The target was a tetratricopeptide repeat protein from the cyanobacterium Nostoc sp.

Target sequence: MLFIKFSCVAAYPHHESQSLSQFSYLHSALGEIPQAIDYGEQALAIAQNVNNSLFKGIALAVLGLAYLEAGKFVHSLRFIVASFIALPPWRGGDSKLLLALILKRFFKYLSKLSFIHLKKFIE

The binder was a nanobody of 115 residues, which began as: QVQLVESGGALVQPGGSLRLSCAASGFTFKIASVRWYRQAPGKEREWVAGMYLEIDLTSYEDSVKGRFTISRDDARNTVYLQMNSLKPEDTAVYYCNVLSTRQYWGQGTQVTVSS

The predicted pose of the binder on its target:
């Protein structure tokens, strides 16, 4: 399993942040939301401490996905916006594609909500 | 040296209120999030509330939402948990947890809500 191999790379902080973001994304895809949030939080903490905007943006994006899959749409939007701010405009093309796909899914869910539910969602 | 010191735990009657404090010191790295956990006798430790500091976002476990409020005082490097409308089910040791480059735990503070 690739998870064990990524764990072995954890001795290098910037690679560790990237690997943890990958684990977060994978767990979201598997519906394992607590693990997805846990890995995303660890990825973000490391990225902040190595002061790397690309890895911070990636970690924020996968946290946005995890909270979206958890049905916490206001939390998800907060992370998506923070990810967009953190990602460098001249780098992170694949990361911006990931963010765009998360935003597309976010607005798909939003379009199914009634006005009353939409008000609760924004709060 | 990193230290987390919880305080404010006490014995209170049902319906009462308490404010827990978690004073952080000795951190050389940025703090990403702070969390409160609790552990009742014979139970596993459970997450109660958390805060992502950079984006100022709070989250609560469903059973405490609307009764508990997490807040912070950056000048004192302290995080608070305001606990209102306390129930006997809230009886536990409450732990502060800080995520920086890794997790750090406080020693715990006892909250007892007696009928």
């Amino acid at each position: 399993m690739l998870f064990i191999k990524f764990s072995c790379v954890a001795a290098y902080p910037h690679h560790e942040s990237q690997s943890l973001s990958q684990f977060s994304y994978l767990h979201s895809a598997l519906g394992e939301i607590p693990q997805a949030i846990d890995y995303g939080e660890q990825a973000l903490a490391i990225a902040q401490n190595v002061n790397n905007s690309l890895f911070k943006g990636i970690a924020l994006a996968v946290l946005g996905l995890a909270y979206l899959e958890a049905g916490k749409f206001v939390h998800s939007l907060r992370f998506i916006v923070a990810s967009f701010i953190a990602l460098p405009p001249w780098r992170g093309g694949d990361s911006k594609l990931l963010l765009a796909l998360i935003l597309k899914r976010f607005f798909k869910y939003l379009s199914k909500l009634s006005f009353i539910h939409l008000k609760k969602f924004i709060e | 040296q990193v230290q987390l010191v919880e305080s404010g735990g006490a014995l209170v009657q049902p319906g009462g209120s308490l404010r827990l404090s978690c004073a952080a010191s000795g951190f050389t790295f940025k703090i990403a999030s702070v969390r409160w956990y609790r552990q009742a006798p014979g139970k596993e430790r459970e997450w109660v509330a958390g805060m992502y500091l950079e984006i100022d976002l709070t989250s609560y476990e469903d059973s405490v939402k609307g009764r508990f409020t997490i807040s912070r005082d950056d000048a004192r490097n302290t995080v608070y948990l305001q606990m209102n409308s306390l129930k006997p089910e809230d009886t536990a040791v409450y732990y502060c947890n800080v995520l920086s480059t890794r997790q750090y735990w406080g020693q715990g503070t006892q909250v007892t809500v007696s009928s």

The site was mostly helical. One side offered the target's acidic Asp38 and Glu41, small Ala45, and polar Gln48 and Asn49. The other offered a largely hydrophobic patch of Leu60, Tyr67, Phe79 and Ala82, along with Lys56, Lys72, His75 and Arg78. Numbering is sequential along each chain and follows no antibody scheme.

Initially, the nanobody's CDR1 and CDR3 loops met the stretch from Glu41 to Asn49, while CDR2 reached across to Phe79. Each mutant was made from, and compared with, the best design so far, called the reference. All structures and outcomes came from computation, and none was measured in an assay.

The first mutant was F29Y/K30Y/L57Q. In CDR1, Phe29 had rested against the target's Asn49 and the backbone of Lys30 had hydrogen-bonded to it, while Leu57 in CDR2 had touched the target's His75, Arg78 and Phe79. Put simply, the mutations were predicted to make the binder stick less tightly. No reliable binding arrangement emerged. A polar glutamine may have suited Phe79 poorly, although the CDR1 changes could have shared the blame.

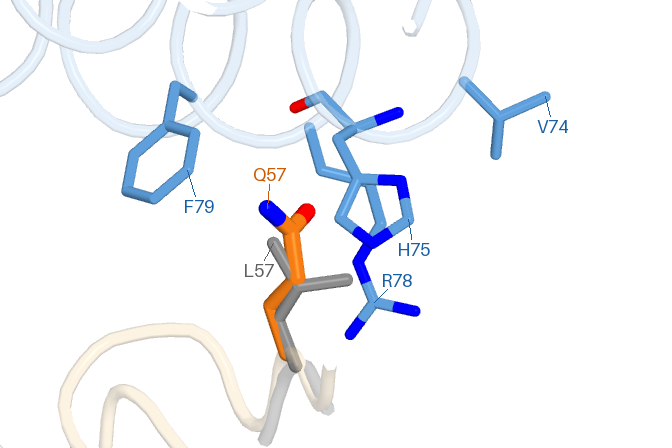
L57Q beside target Val74, His75, Arg78 and Phe79, with the old side chain in gray, the new one in orange and target residues in blue. In every panel, a dashed line is a polar contact in that particular model; the text goes by what most predictions agree on, which may be fewer bonds.

S33V/V34L changed two CDR1 residues that had made no consistent contact with the target. In the prediction, this mutant outperformed the reference, and it took over that role. Val33 now leaned on the target's Glu41, Leu34 remained out of contact, and the binder's Thr58 lost its backbone hydrogen bond to His75. Valine plausibly added packing along the glutamate's carbon chain, but an indirect contribution from Leu34 was also possible.

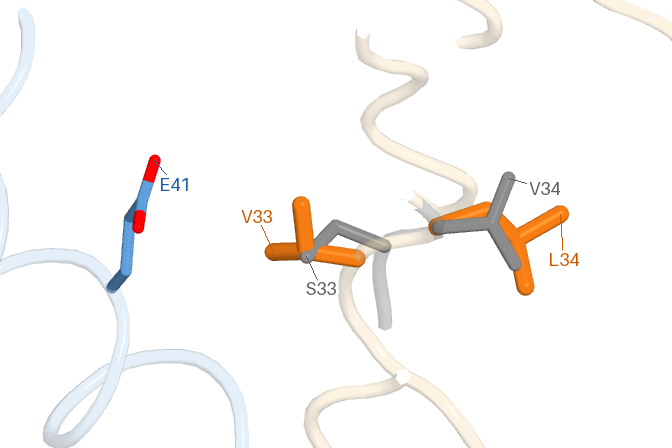
S33V/V34L shown with target Glu41.

I55L/R102G altered Ile55 in CDR2, which had touched the target's Arg78 and Phe79 and bonded to Arg78 through its backbone, and Arg102 in CDR3, which had no regular partner. The pair was expected to make the nanobody bind far worse. The complex could not be modelled with confidence, so no contacts explained the loss.

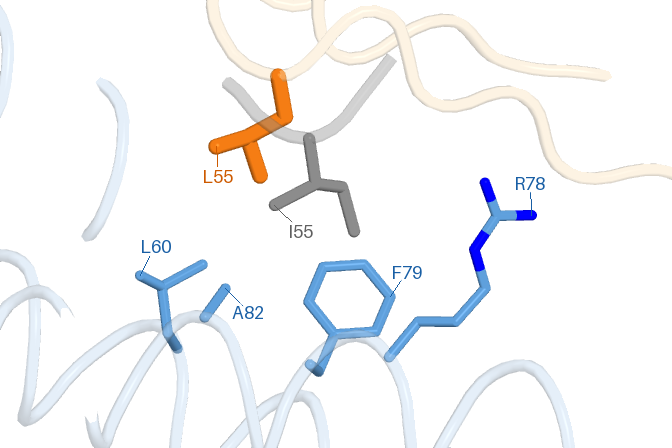
I55L among target Leu60, Arg78, Phe79 and Ala82.

Next came F29Q/V33P/S59Y. The binder's Phe29 had touched Asn49, its Val33 had touched Glu41, and its Ser59, in CDR2, had hydrogen-bonded to His75. The mutant was predicted to stick far less tightly, and its placement was uncertain. Proline may have disturbed the CDR1 backbone, or tyrosine may have been too bulky beside His75.

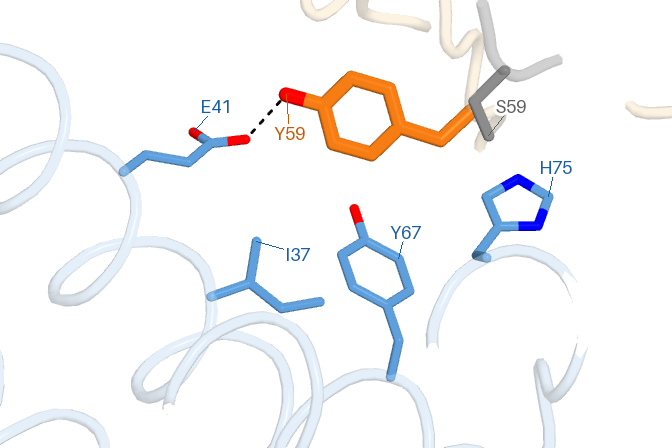
S59Y with target Ile37, Glu41, Tyr67 and His75.

I55L was then made alone, moving a branch in the side chain that had met the target's Arg78 and Phe79. The modelled binder underperformed the reference by a wide margin and found no dependable position on the target. Since the two isomers are similarly hydrophobic, shape or backbone preference probably mattered in this background.

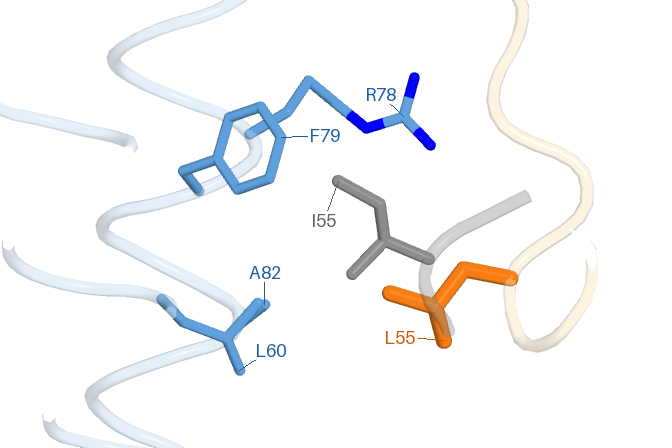
I55L laid onto the earlier design's pose, with target Leu60, Arg78, Phe79 and Ala82.

Y52I replaced a CDR2 tyrosine that had hydrogen-bonded to the target's Glu41 and Tyr67 and lain against both, as well as Phe79. Predicted binding became far worse, with no trustworthy structure to inspect. Isoleucine has neither a hydroxyl nor a flat ring, so it presumably gave up polar bonds and packing together.

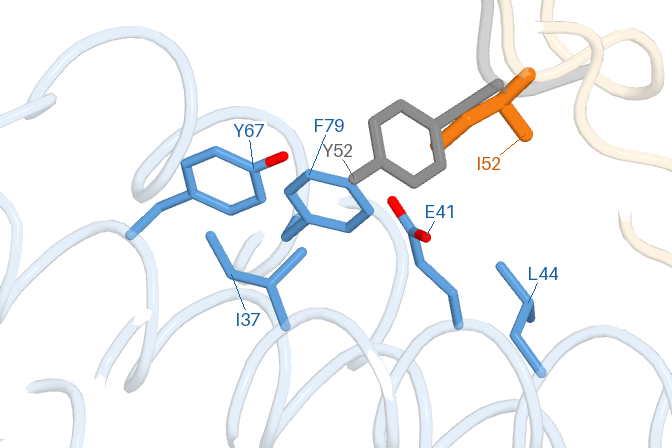
Y52I laid onto the earlier design's pose, near target Glu41, Leu44, Tyr67 and Phe79.

F29E put an acid in place of the CDR1 ring that had rested on the target's Asn49. It made the binder stick more tightly in the prediction and was carried forward. Glu29 only grazed Asn49, so no new contact explained the gain. The position may simply have been a poor home for a large hydrophobic group.

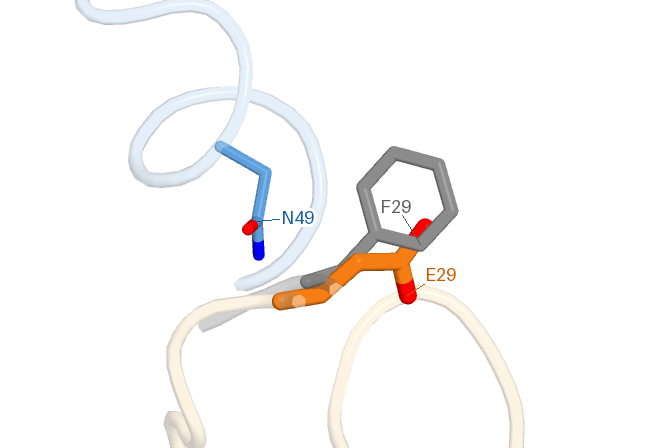
F29E next to target Asn49.

K30G/D56A removed two charges. The binder's Lys30 had hydrogen-bonded to the target's Asn51 and, through its backbone, to Asn49, while Asp56 in CDR2 had only brushed Arg78. The nanobody was computed to bind far worse. Gly30 kept the backbone bond but lost the one to Asn51, and Ala56 still brushed Arg78. The missing bond, a looser loop or the loss of the aspartate could each have contributed.

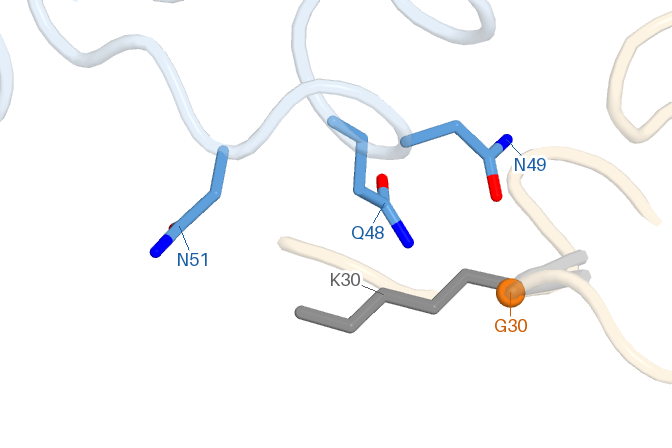
K30G with target Gln48, Asn49 and Asn51.

I55L/S59I/R102G combined an earlier pair with a change at Ser59, which had hydrogen-bonded to the target's His75. Ile55 had met the target's Arg78 and Phe79, and Arg102 had lacked a steady partner. The mutant was predicted to outperform the reference, and all three mutations were kept.

Ile59 lay against the target's Tyr67, His75 and Phe79, and Leu55 reached Leu60, Phe79 and Ala82 while retaining the backbone bond to Arg78. Gly102 stayed out of contact. The binder's Arg35 and Asp62 gained salt bridges to Asp38 and Lys72, respectively, although its Glu54 and Leu57 lost some packing. Because I55L/R102G had fared badly before, Ile59 likely helped by covering more of the hydrophobic patch. However, F29E had also entered in the meantime, so that effect was not isolated.

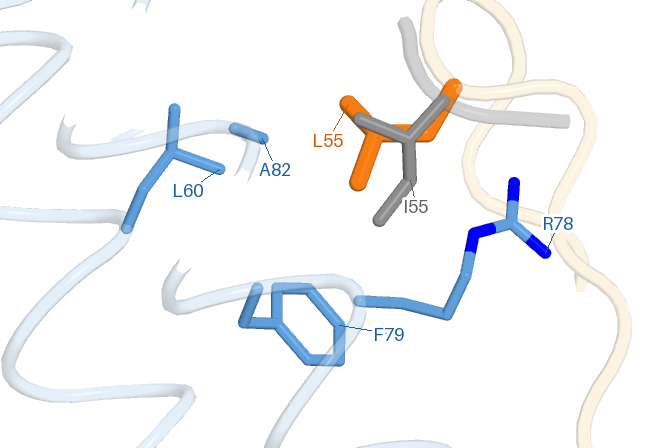
I55L surrounded by target Leu60, Arg78, Phe79 and Ala82.

Y52W/L57N changed two CDR2 neighbors of the target's Phe79. Tyr52 had also bonded to Glu41 and Tyr67 and touched Leu44, and Leu57 had lain along Arg78. The binder was expected to stick far less tightly, and no convincing complex formed. Tryptophan may have been too large and unable to copy the hydroxyl's bonds, while asparagine offered less hydrophobic surface.

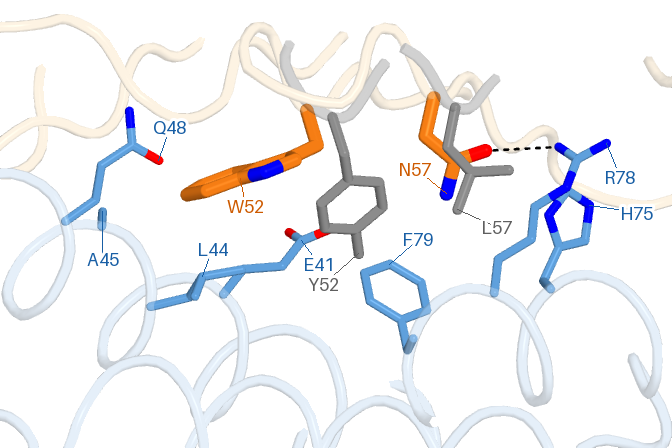
Y52W/L57N with target Glu41, Leu44, Arg78 and Phe79.

L57I exchanged that same leucine, beside the target's Arg78 and Phe79, for its isomer. The modelled binder performed like the reference, which was retained. Ile57 touched the same partners. Elsewhere, the backbone bond to Arg78 passed from the binder's Leu55 to Asp56, and its Arg35 lost the bridge to Asp38. Position 57 apparently accepted either branching pattern.

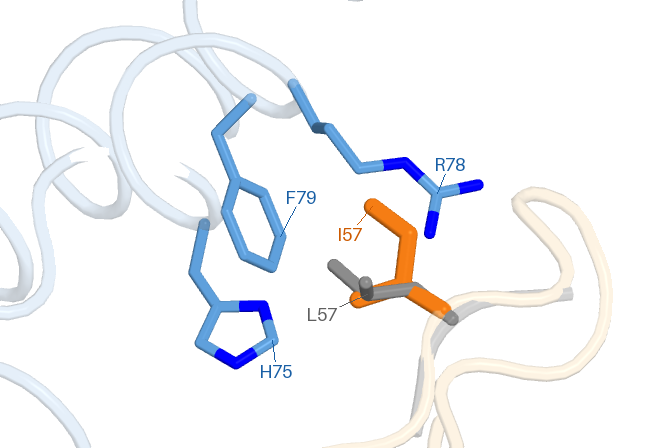
L57I beside target His75, Arg78 and Phe79.

V33A/L57T shortened the binder's Val33, which had touched Glu41, and its Leu57, which had touched Arg78 and Phe79. Together they made predicted binding far worse and left the binding geometry unresolved. Both removed nonpolar surface, a plausible cause that could not be assigned to either alone.

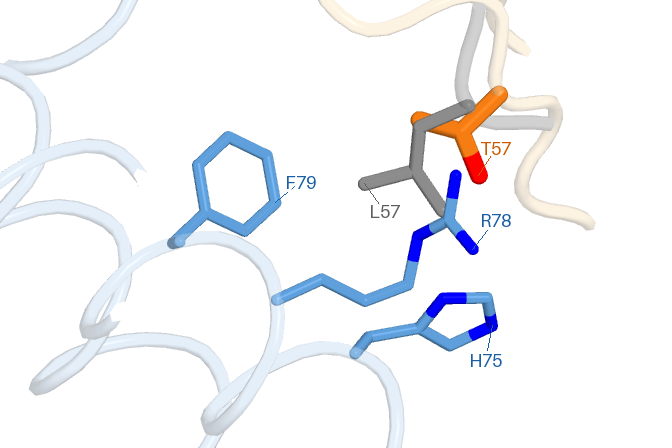
L57T with target His75, Arg78 and Phe79.

Y52M/I59S replaced the binder's Tyr52, the hydrogen-bond partner of Glu41 and Tyr67, and restored serine where Ile59 had covered the target's Tyr67, His75 and Phe79. This binder was computed to stick far less tightly and could not be placed reliably. Methionine lacks the hydroxyl, and serine recreated the pairing of Leu55 with Ser59 that had fared poorly earlier, so either may have been harmful.

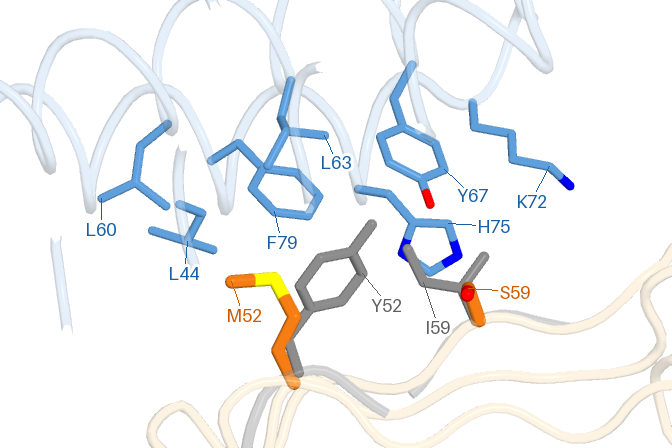
Y52M/I59S laid onto the earlier design's pose, with target Leu44, Tyr67, His75 and Phe79.

R35Y removed the CDR1 arginine that had formed salt bridges with the target's Asp38 and Glu41. In the prediction, the mutant fell far short of the reference, and its position on the target was unclear. A neutral ring probably could not replace a positive charge facing two acids one helical turn apart.

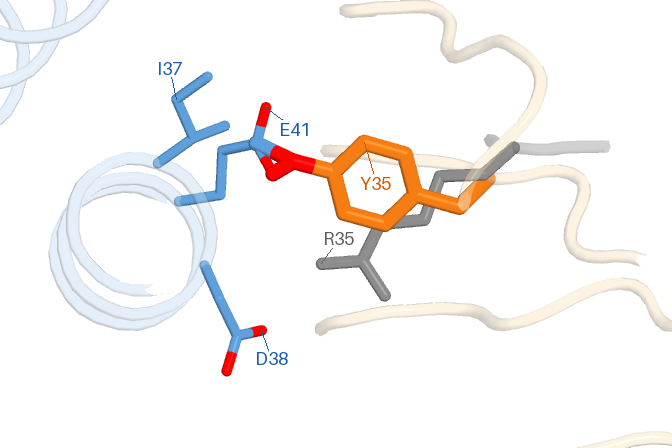
R35Y near target Ile37, Asp38 and Glu41.

L55I/T101D changed the binder's Leu55, which had touched Leu60, Phe79 and Ala82, and Thr101 in CDR3, which had rested on the target's Asn49. The nanobody was predicted to bind worse. Ile55 no longer reached Leu60, and Asp101 scarcely met Asn49. Other contacts around Asn49 rearranged, and the bridge to the target's Asp38 disappeared. Reduced packing at either mutated position could have accounted for the decline.

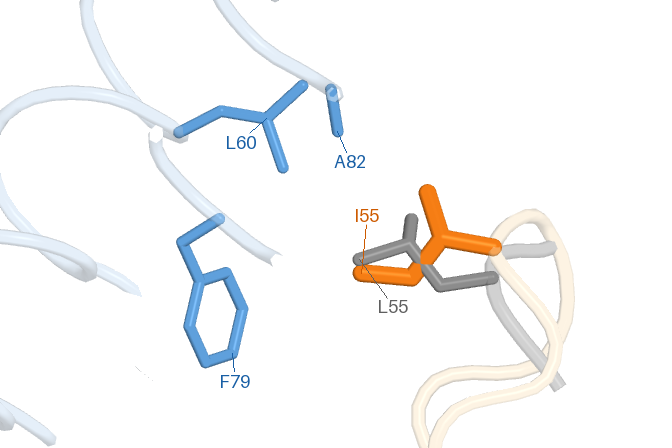
L55I among target Leu60, Phe79 and Ala82.

Y52D introduced a short acid where the binder's tyrosine had engaged Glu41, Leu44, Tyr67 and Phe79. The expected result was a binder that stuck far less tightly. No dependable structure emerged. Repulsion from Glu41 was possible, but loss of the phenol ring was the feature shared by every mutant at this position.

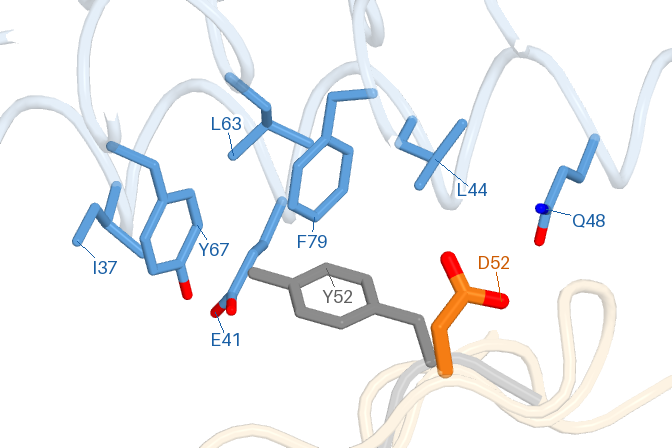
Y52D laid onto the earlier design's pose, among target Glu41, Leu44, Tyr67 and Phe79.

S100W enlarged a CDR3 serine that had only skimmed the target's Ala45 and Asn49. The mutant was predicted to underperform the reference badly. Trp100 gained hydrogen bonds to Asn49, but the binder's Lys30 switched its backbone bond from Asn49 to Gln48, its Glu54 lost a bond to Gln48, and its Tyr52 lost packing against Tyr67. The large ring seemed to win local contacts at the expense of the wider fit.

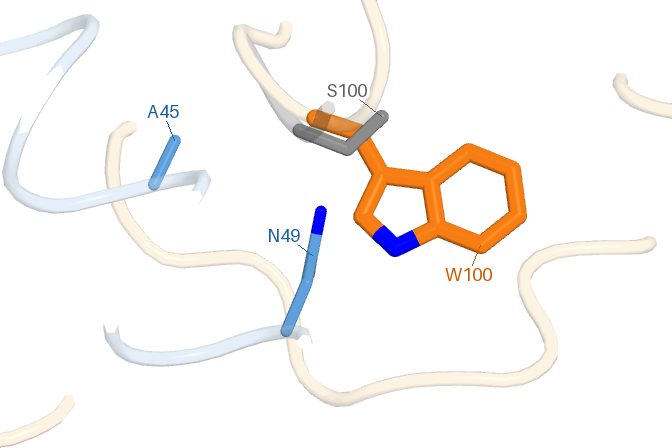
S100W beside target Ala45 and Asn49.

L55F placed a ring where the binder's leucine had met Leu60, Phe79 and Ala82. It made modelled binding far worse. Phe55 touched the target's Leu44, Leu60 and Ala82, but lost both Phe79 and the backbone bond to Arg78. The larger side chain probably had to sit differently, drawing its backbone away from that bond.

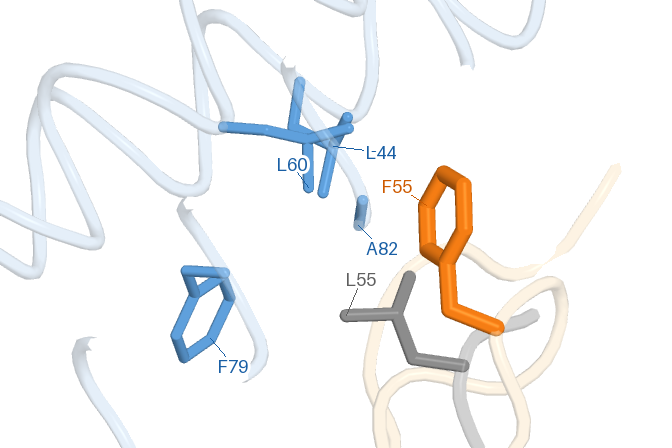
L55F with target Leu44, Leu60, Phe79 and Ala82.

E29G removed the CDR1 side chain that had just grazed the target's Asn49. The binder was predicted to stick more tightly and became the reference. Gly29 also hardly touched Asn49, while the binder's Tyr52 and Leu99 lost packing against Tyr67 and Ala45, respectively. The contacts did not explain the gain, though glycine may have let the loop adopt a more comfortable shape.

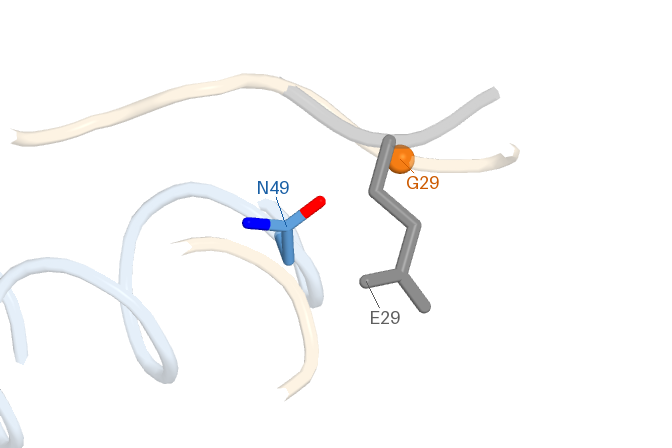
E29G next to target Asn49.

This was the best design overall. It carried F29G/S33V/V34L/I55L/S59I/R102G, had a confidently modelled interface and was predicted to bind far better than the starting nanobody.

Final sequence: QVQLVESGGALVQPGGSLRLSCAASGFTGKIAVLRWYRQAPGKEREWVAGMYLELDLTIYEDSVKGRFTISRDDARNTVYLQMNSLKPEDTAVYYCNVLSTGQYWGQGTQVTVSS

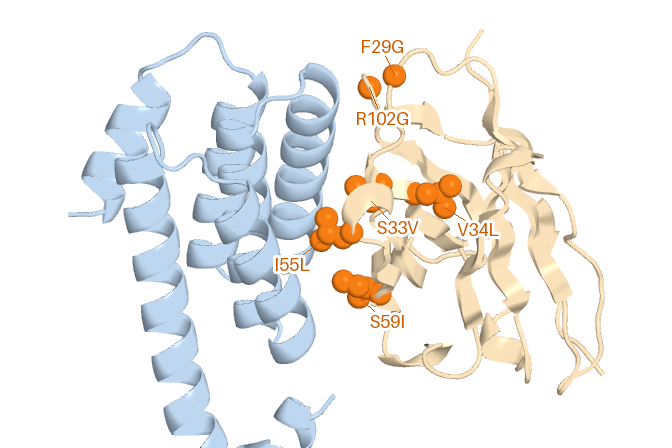
The whole final complex, with the target in pale blue, the binder in pale orange and side chains that differ from the start as orange spheres.

Taken together, the predictions favored a binder whose CDR2 covered the patch around the target's Phe79 with medium-sized aliphatic side chains: leucine at 55 in the company of isoleucine at 59, and leucine or isoleucine at 57. They favored tyrosine at binder position 52, for its packing and its bonds to Glu41 and Tyr67, and arginine at 35, facing Asp38 and Glu41. Around this core, the binder's Glu54 and Asp62 paired with the target's Lys56 and Lys72, its Val33 and Leu99 met Glu41, and its Lys30 and Thr101 met Asn49, although none of these was tested alone. Binder position 29 did best with no side chain.

The predictions argued against replacing the binder's Tyr52 or Arg35, placing large aromatics at 55 or 100, and pairing Leu55 with Ser59. Polar residues at 57 also looked unfavorable, but appeared only alongside other mutations. Added bulk or extra hydrogen bonds were no guarantee of better predicted binding, and the value of a side chain could depend on the rest of the design.